Design review: a minibinder against a bacterial TNase-like domain

The binder covers a patch of a bacterial TNase-like domain-containing protein where hydrophobic strand residues lie beside loops bearing leucines, acidic residues and arginines. The starting design is a helical minibinder of 85 residues. All structures and outcomes described here are computed, and none has been measured.

Target sequence: MALLLSLALPAPAARAAEETPRRLQAEVVKVYDGASFLIRPGLRGTLTGVATPPASARGGVEAGVFLKQLLEGRTVRLEVDEELLDPSGQAQYYVFLEDGTFVNALMLIRGYGRAVVKHPNVRYRDRLVEAEQTAKASRRGIWGTEFPDPKAPAPPRPERFPAPPFPYRR

Starting binder sequence: EPPNSPAERERLERELRRLLERIKARLRRDASPAVREEIVRLLVFFFGFLRGASPEAIAEAKRLLREAMAEVGQPGVAEAVIRQV

Predicted starting complex, target first:
């Protein structure tokens, strides 16, 4: 156990990573929807660069359930870009699971949301735009096939995606 | 642990200045006790990102915090944060 940590030589790599992004561990207490959550000690956060449908719109419930399964009750690593707070005063984070999974990009590549990358928070623009484009090209989730109703037949074509129903969580 | 690079220190200060501008705007609109308490929690959490920064960088962050809160008549918010960090 302790030998594996020292033998893996992660300490030299960690010391050499002088420009690595700062990340802070936090416990996610509750997930509100596909883009927003509560961390201890009672701070609300959102996924930087991601907008998901509201719960009342197609895909909103599915996005919320998926994010809840990923985050709720778990410890995550949070990274802040240039602006922690958006203009409405809402804190925004890049969220990473303990295994390194980039949750913001995962939501997009699975078709649960849209990339909404805005200055100055552009650190991961290419990664987020690419994840969105992959989901769009594969007609996933909001870009094509309806999110599963366990009893409904598959829809014939996903091109019926209407004008975006994505207000932010409000 | 090694201190932050000069570039990282500059980013840290820039991020804090942006945050403090948003907080000042919020406190100008509403400085009720509930809002002040929320802001203290947020700032204490933000200072967690400074863990491992040099003592000089942390001292500068505290100075910026005190200056910003004094500008909006809320020096108590700064002191509440500093007491916890």
């Amino acid at each position: 156990m302790a030998l594996l940590l020292s033998l893996a030589l992660p300490a030299p790599a960690a010391r050499a990573a002088e420009e690595t992004p700062r990340r802070l561990q936090a416990e996610v207490v509750k997930v509100y929807d596909g883009a927003s959550f509560l961390i201890r000690p009672g701070l609300r956060g959102t996924l930087t660069g991601v907008a998901t449908p509201p719960a009342s719109a197609r895909g909103g419930v599915e996005a919320g359930v998926f994010l809840k399964q990923l985050l709720e009750g778990r410890t995550v690593r949070l990274e802040v870009d240039e602006e922690l707070l958006d203009p409405s005063g809402q804190a925004q984070y890049y969220v990473f699971l303990e295994d390194g999974t980039f949750v913001n990009a995962l939501m997009l590549i699975r078709g649960y949301g849209r990339a909404v990358v805005k200055h100055p928070n552009v650190r991961y623009r290419d990664r987020l735009v690419e994840a969105e484009q992959t989901a769009k090209a594969s007609r996933r989730g909001i870009w094509g096939t309806e999110f599963p109703d366990p009893k409904a037949p598959a829809p014939p074509r996903p091109e019926r995606f209407p004008a975006p129903p994505f207000p932010y969580r409000r | 642990e090694p201190p932050n690079s000069p570039a990282e220190r500059e980013r840290l200060e820039r991020e804090l200045r942006r945050l403090l501008e948003r907080i000042k705007a919020r406190l100008r609109r509403d400085a009720s006790p509930a809002v002040r308490e929320e802001i203290v929690r947020l700032l204490v959490f933000f200072f967690g990102f400074l863990r491992g920064a040099s003592p000089e960088a942390i001292a500068e962050a505290k100075r910026l915090l005190r200056e910003a809160m004094a500008e909006v008549g809320q020096p108590g918010v700064a002191e509440a944060v500093i007491r916890q960090v």

The first step is F45I/F49I, on binder helix 2. F45 lies against target L24, I39, L43, L78 and Y93, and F49 against target R23, L24, L78 and V80. The variant ranks far worse than the start and has no reliably predicted placement. Smaller, beta-branched isoleucines probably cannot cover this surface as the rings do, though the two swaps cannot be judged separately.

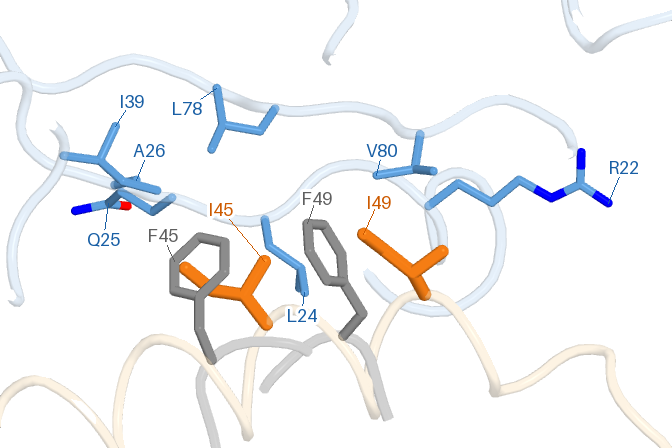
F45I/F49I, with old side chains in gray, new ones in orange and target residues, including L24, I39, L78 and V80, in blue. The close-ups each come from a single predicted structure, whose polar contacts are dashed; the description keeps to bonds found in a majority of the models.

E8K reverses a charge on helix 1, where the glutamate sits near the similarly charged target E19. It ranks far worse. The lysine finds no lasting partner, and binder S5 loses its hydrogen bond to target E19. Removing an apparent repulsion brings no benefit here, and the contacts hardly explain so large a drop.

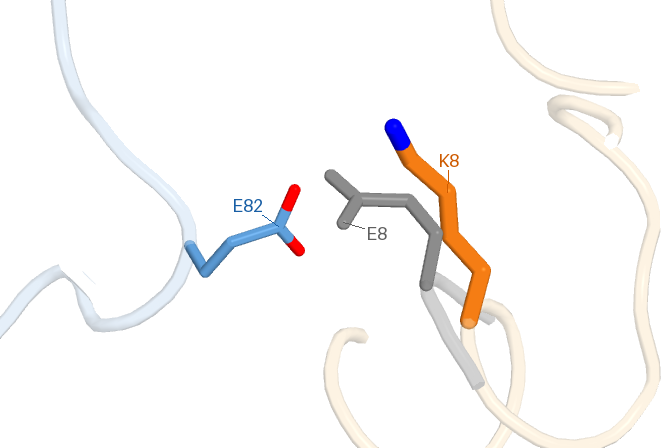
E8K beside target E82, with the old binder overlaid on the new pose.

L12Q changes a helix 1 leucine that has no persistent contact with the target. The ranking is about the same, so the start remains the current lead. Q12 only grazes target R22, which suggests that it contributes little to the interface. Elsewhere, binder R22 meets target D86 and binder R41 hydrogen-bonds to the backbone of target P41, to no evident advantage.

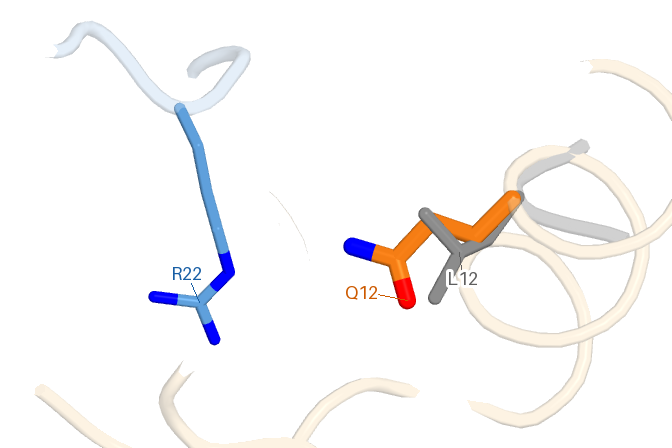
L12Q shown with target R22.

E38H/M69L alters a helix 2 glutamate that brushes target L43 and a helix 3 methionine with no regular target contact. The pair ranks worse. H38 likewise brushes L43, and L69 stays out of the interface. Binder R22 gains a hydrogen bond to the backbone of target P87, but binder S5 loses its bond to target E19, and binder E15 its salt bridge to target R123. Those indirect losses may matter, but cannot be assigned to either swap.

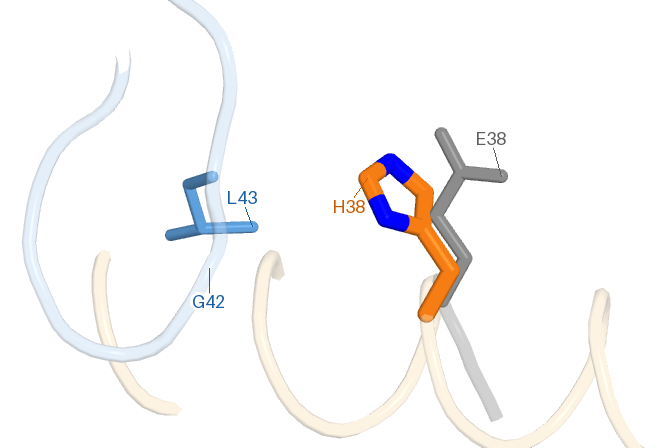
E38H shown with target G42 and L43.

R22H/E38D shortens the same glutamate and replaces a helix 1 arginine. That arginine forms a salt bridge with target E83 and lies along target L85, hydrogen-bonding to its backbone. The result ranks far worse. H22 still touches L85 but makes neither polar contact, while D38 only skims target L43. Histidine probably lacks the reach and charge this acidic loop favors, and new contacts from binder R11 and E15 do not compensate. E38D may share the cost.

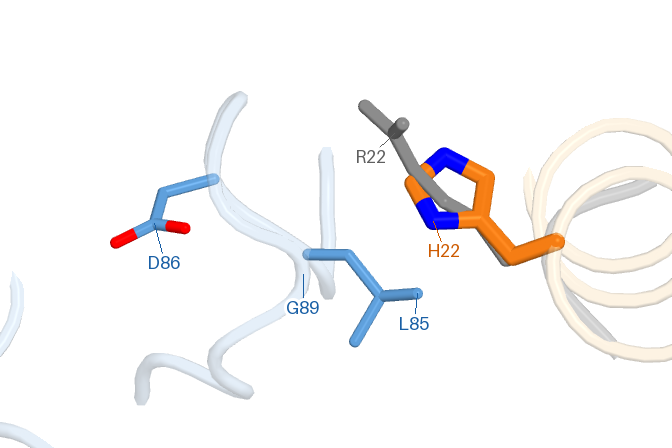
R22H with target L85, D86 and G89, the old binder overlaid on the new pose.

G48A/L50F acts on helix 2, where G48 makes only glancing contact with target L24 and L50 has no stable target partner. This design ranks better and becomes the current lead. The binder shifts, A48 settles against target L24, and both F50 and binder R11 rest on target R22. Alanine may fill a small gap and steady the helix, while the ring offers the arginine a flat face. Either swap or both could supply the gain.

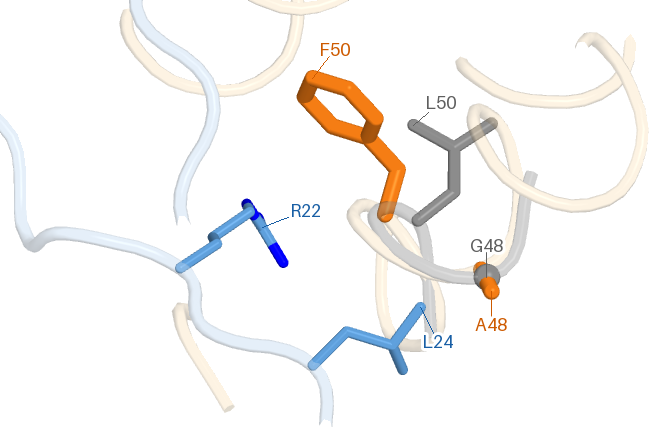
G48A/L50F shown with target R22 and L24.

Made on this new lead, R22A/L42E involves both interface helices. Binder R22 pairs with target E83, lies along target L85 to P87 and bonds to that loop's backbone, while binder L42 nestles against target L43, L84 and L85. The variant ranks far worse. In the altered pose, A22 has no sustained contact and E42 keeps only L43. Losing the arginine's polar contacts and putting a charge among leucines are both plausible causes.

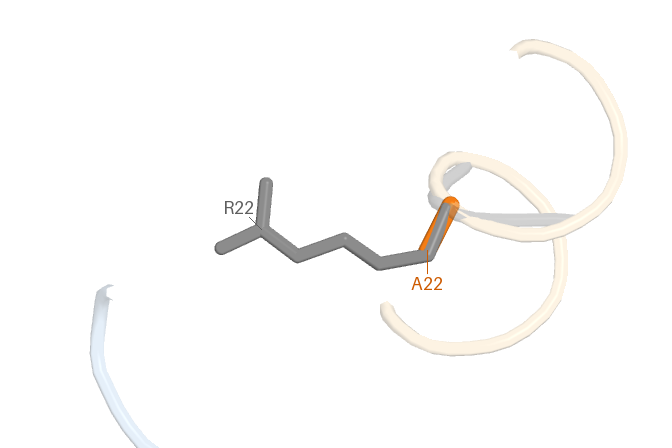
R22A, with the old binder overlaid on the new pose and no target residue near enough to draw.

P2E replaces a proline in the binder's N-terminal loop that makes no consistent target contact. It ranks far worse than the current lead. E2 finds no partner either, but the binder moves and its F50 parts from target R22. The local contacts do not explain why.

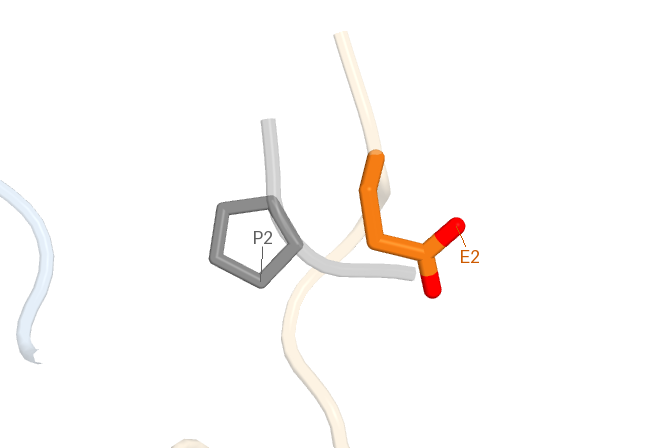
P2E, with the old binder overlaid on the new pose and no target residue within drawing range.

R18S removes a helix 1 arginine that forms salt bridges with target E82 and E83 and leans on target P120. This step ranks worse. Serine scarcely reaches the glutamates, the pose changes, and binder R14 no longer packs against target E82. A long, positive side chain seems well suited to this acidic stretch.

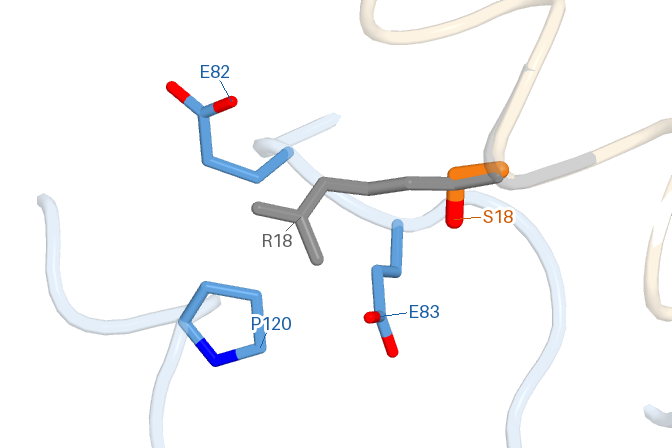
R18S shown with target E82, E83 and P120.

In F49D, the outgoing helix 2 ring sits among target R22, L24, L78, V80 and Y93, and its backbone hydrogen-bonds to that arginine. The swap ranks far worse, and the complex can no longer be modelled with confidence. Aspartate gives up the ring's surface and would be costly to bury in a largely hydrophobic site. As a single swap, it shows that position 49 matters to the prediction in its own right.

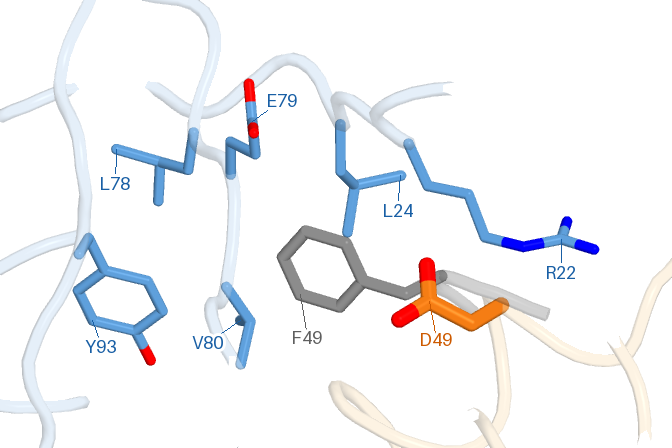
F49D overlaid on the earlier design's pose, with target residues including R22, L24, L78, V80 and Y93.

P2T returns to the loop proline, which lacks a steady target partner. The design ranks about level with the current lead and is not carried forward. The pose shifts, and T2 also stays free of the target. Proline is evidently dispensable, so the P2E result may reflect something particular to glutamate, such as its charge.

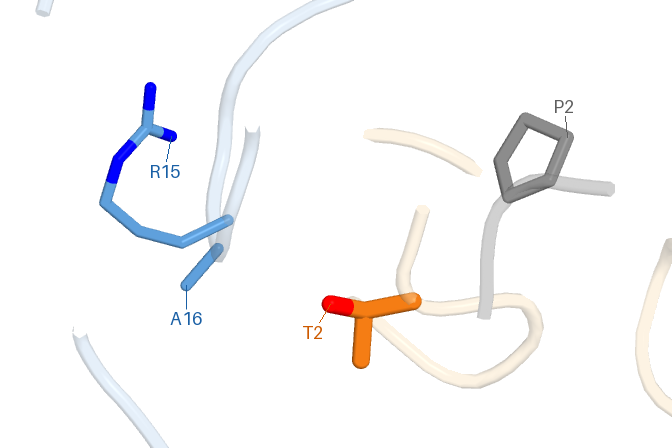
P2T with target R15 and A16, the old binder overlaid on the new pose.

L19Y/L42E replaces binder leucines on helices 1 and 2. Both touch target L84 and L85, and L42 also meets target L43. The combination ranks far worse, with no dependable pose to inspect. Tyrosine may crowd the leucine cluster, and glutamate would bring charge into it. Both variants containing L42E fare badly, which casts suspicion on that swap without isolating it.

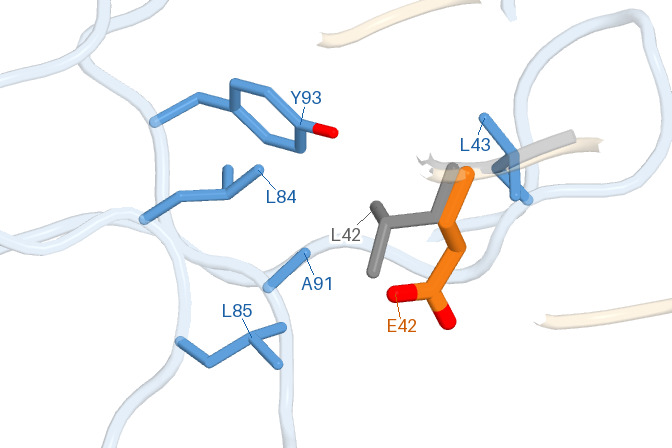
L42E overlaid on the earlier design's pose, with target L43, L84, L85, A91 and Y93.

F50Y adds a hydroxyl to the helix 2 ring that rests on target R22. It ranks worse. Y50 keeps that contact and adds a hydrogen bond to the arginine, but the binder shifts, losing the packing of its R11 against target R22 and of its R14 and R18 against target E82. The new bond may be worth less than the helix 1 packing given up.

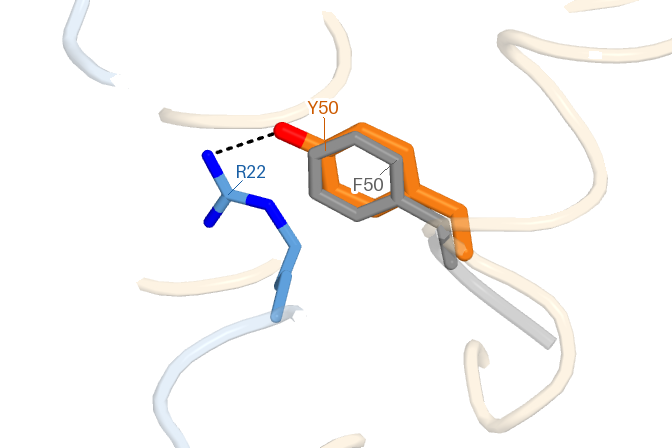
F50Y shown with target R22.

E1M changes the binder's first residue, which lightly touches target R170. The variant ranks worse. M1 holds no contact, and in the shifted pose binder L12 takes over from binder R11 against target R22. Binder R22 also loses its salt bridge to target E83 and its packing against target D86. That may account for the decline, although its link to the terminal swap is unclear.

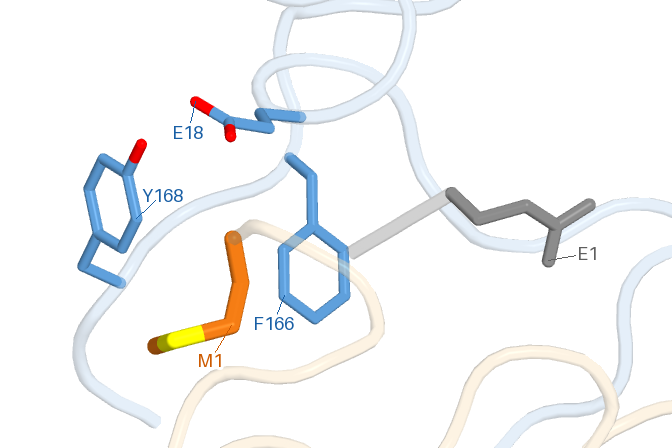
E1M with target E18, F166 and Y168, the old binder overlaid on the new pose.

E15I replaces a helix 1 glutamate that presses against target E82, another negative residue. The design ranks better and becomes the current lead. I15 lies against target D81 and E82, and the binder resettles. Binder E8 trades its salt bridge with target R22 for a hydrogen bond to that residue's backbone, and the backbone of binder R51 bonds to the same arginine. Binder R11 leaves target R22 and bonds to the backbone of target V80. Isoleucine probably preserves the packing while relieving the charge repulsion.

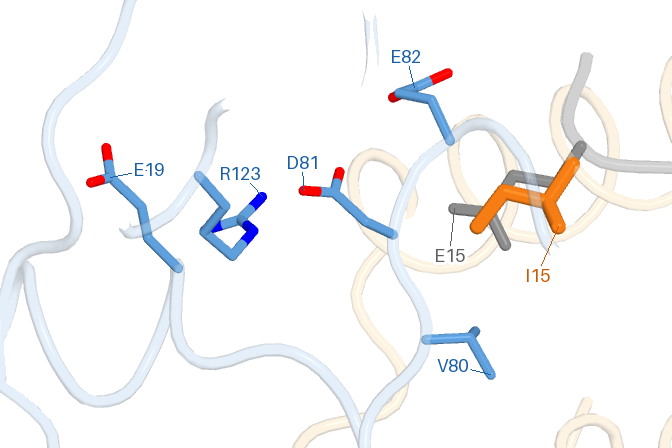
E15I shown with target E19, V80, D81, E82 and R123.

The best design overall carries E15I/G48A/L50F. It ranks far better than the start, and its interface is predicted with confidence.

Final binder sequence: EPPNSPAERERLERILRRLLERIKARLRRDASPAVREEIVRLLVFFFAFFRGASPEAIAEAKRLLREAMAEVGQPGVAEAVIRQV

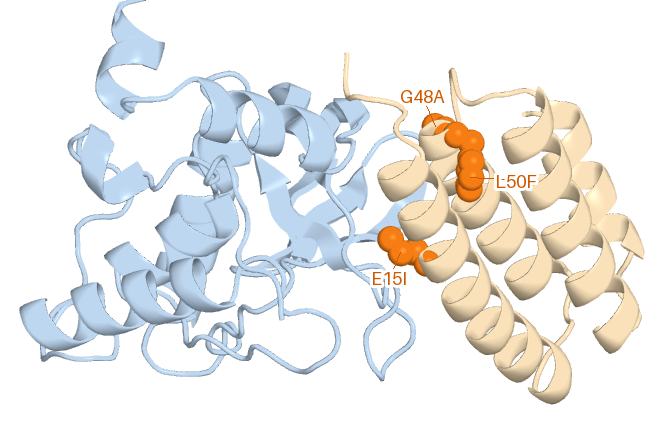
The whole final complex, with the target in pale blue, the binder in pale orange and the side chains that differ from the start as orange spheres.

On the target's hydrophobic strands, the predictions favor large nonpolar rings at binder positions 45 and 49, with the clearest evidence for F49. Beside them they favor A48 and F50, introduced together, against target L24 and R22. Along the target's acidic loop they favor long, positive side chains at binder position 18 and probably 22, with a nonpolar residue at 15. Leucines at binder positions 19 and 42 look worth keeping, although they are changed only in double swaps and L42 is not among the final design's contacts.

The predictions disfavor acidic side chains facing the hydrophobic patch or pressed against target E82, shorter replacements for the arginines at binder positions 18 and 22, and tyrosine at 50. They also call for care near the binder's N-terminus, where E1M, P2E and E8K all rank worse, the latter two by far, despite little direct contact with the target.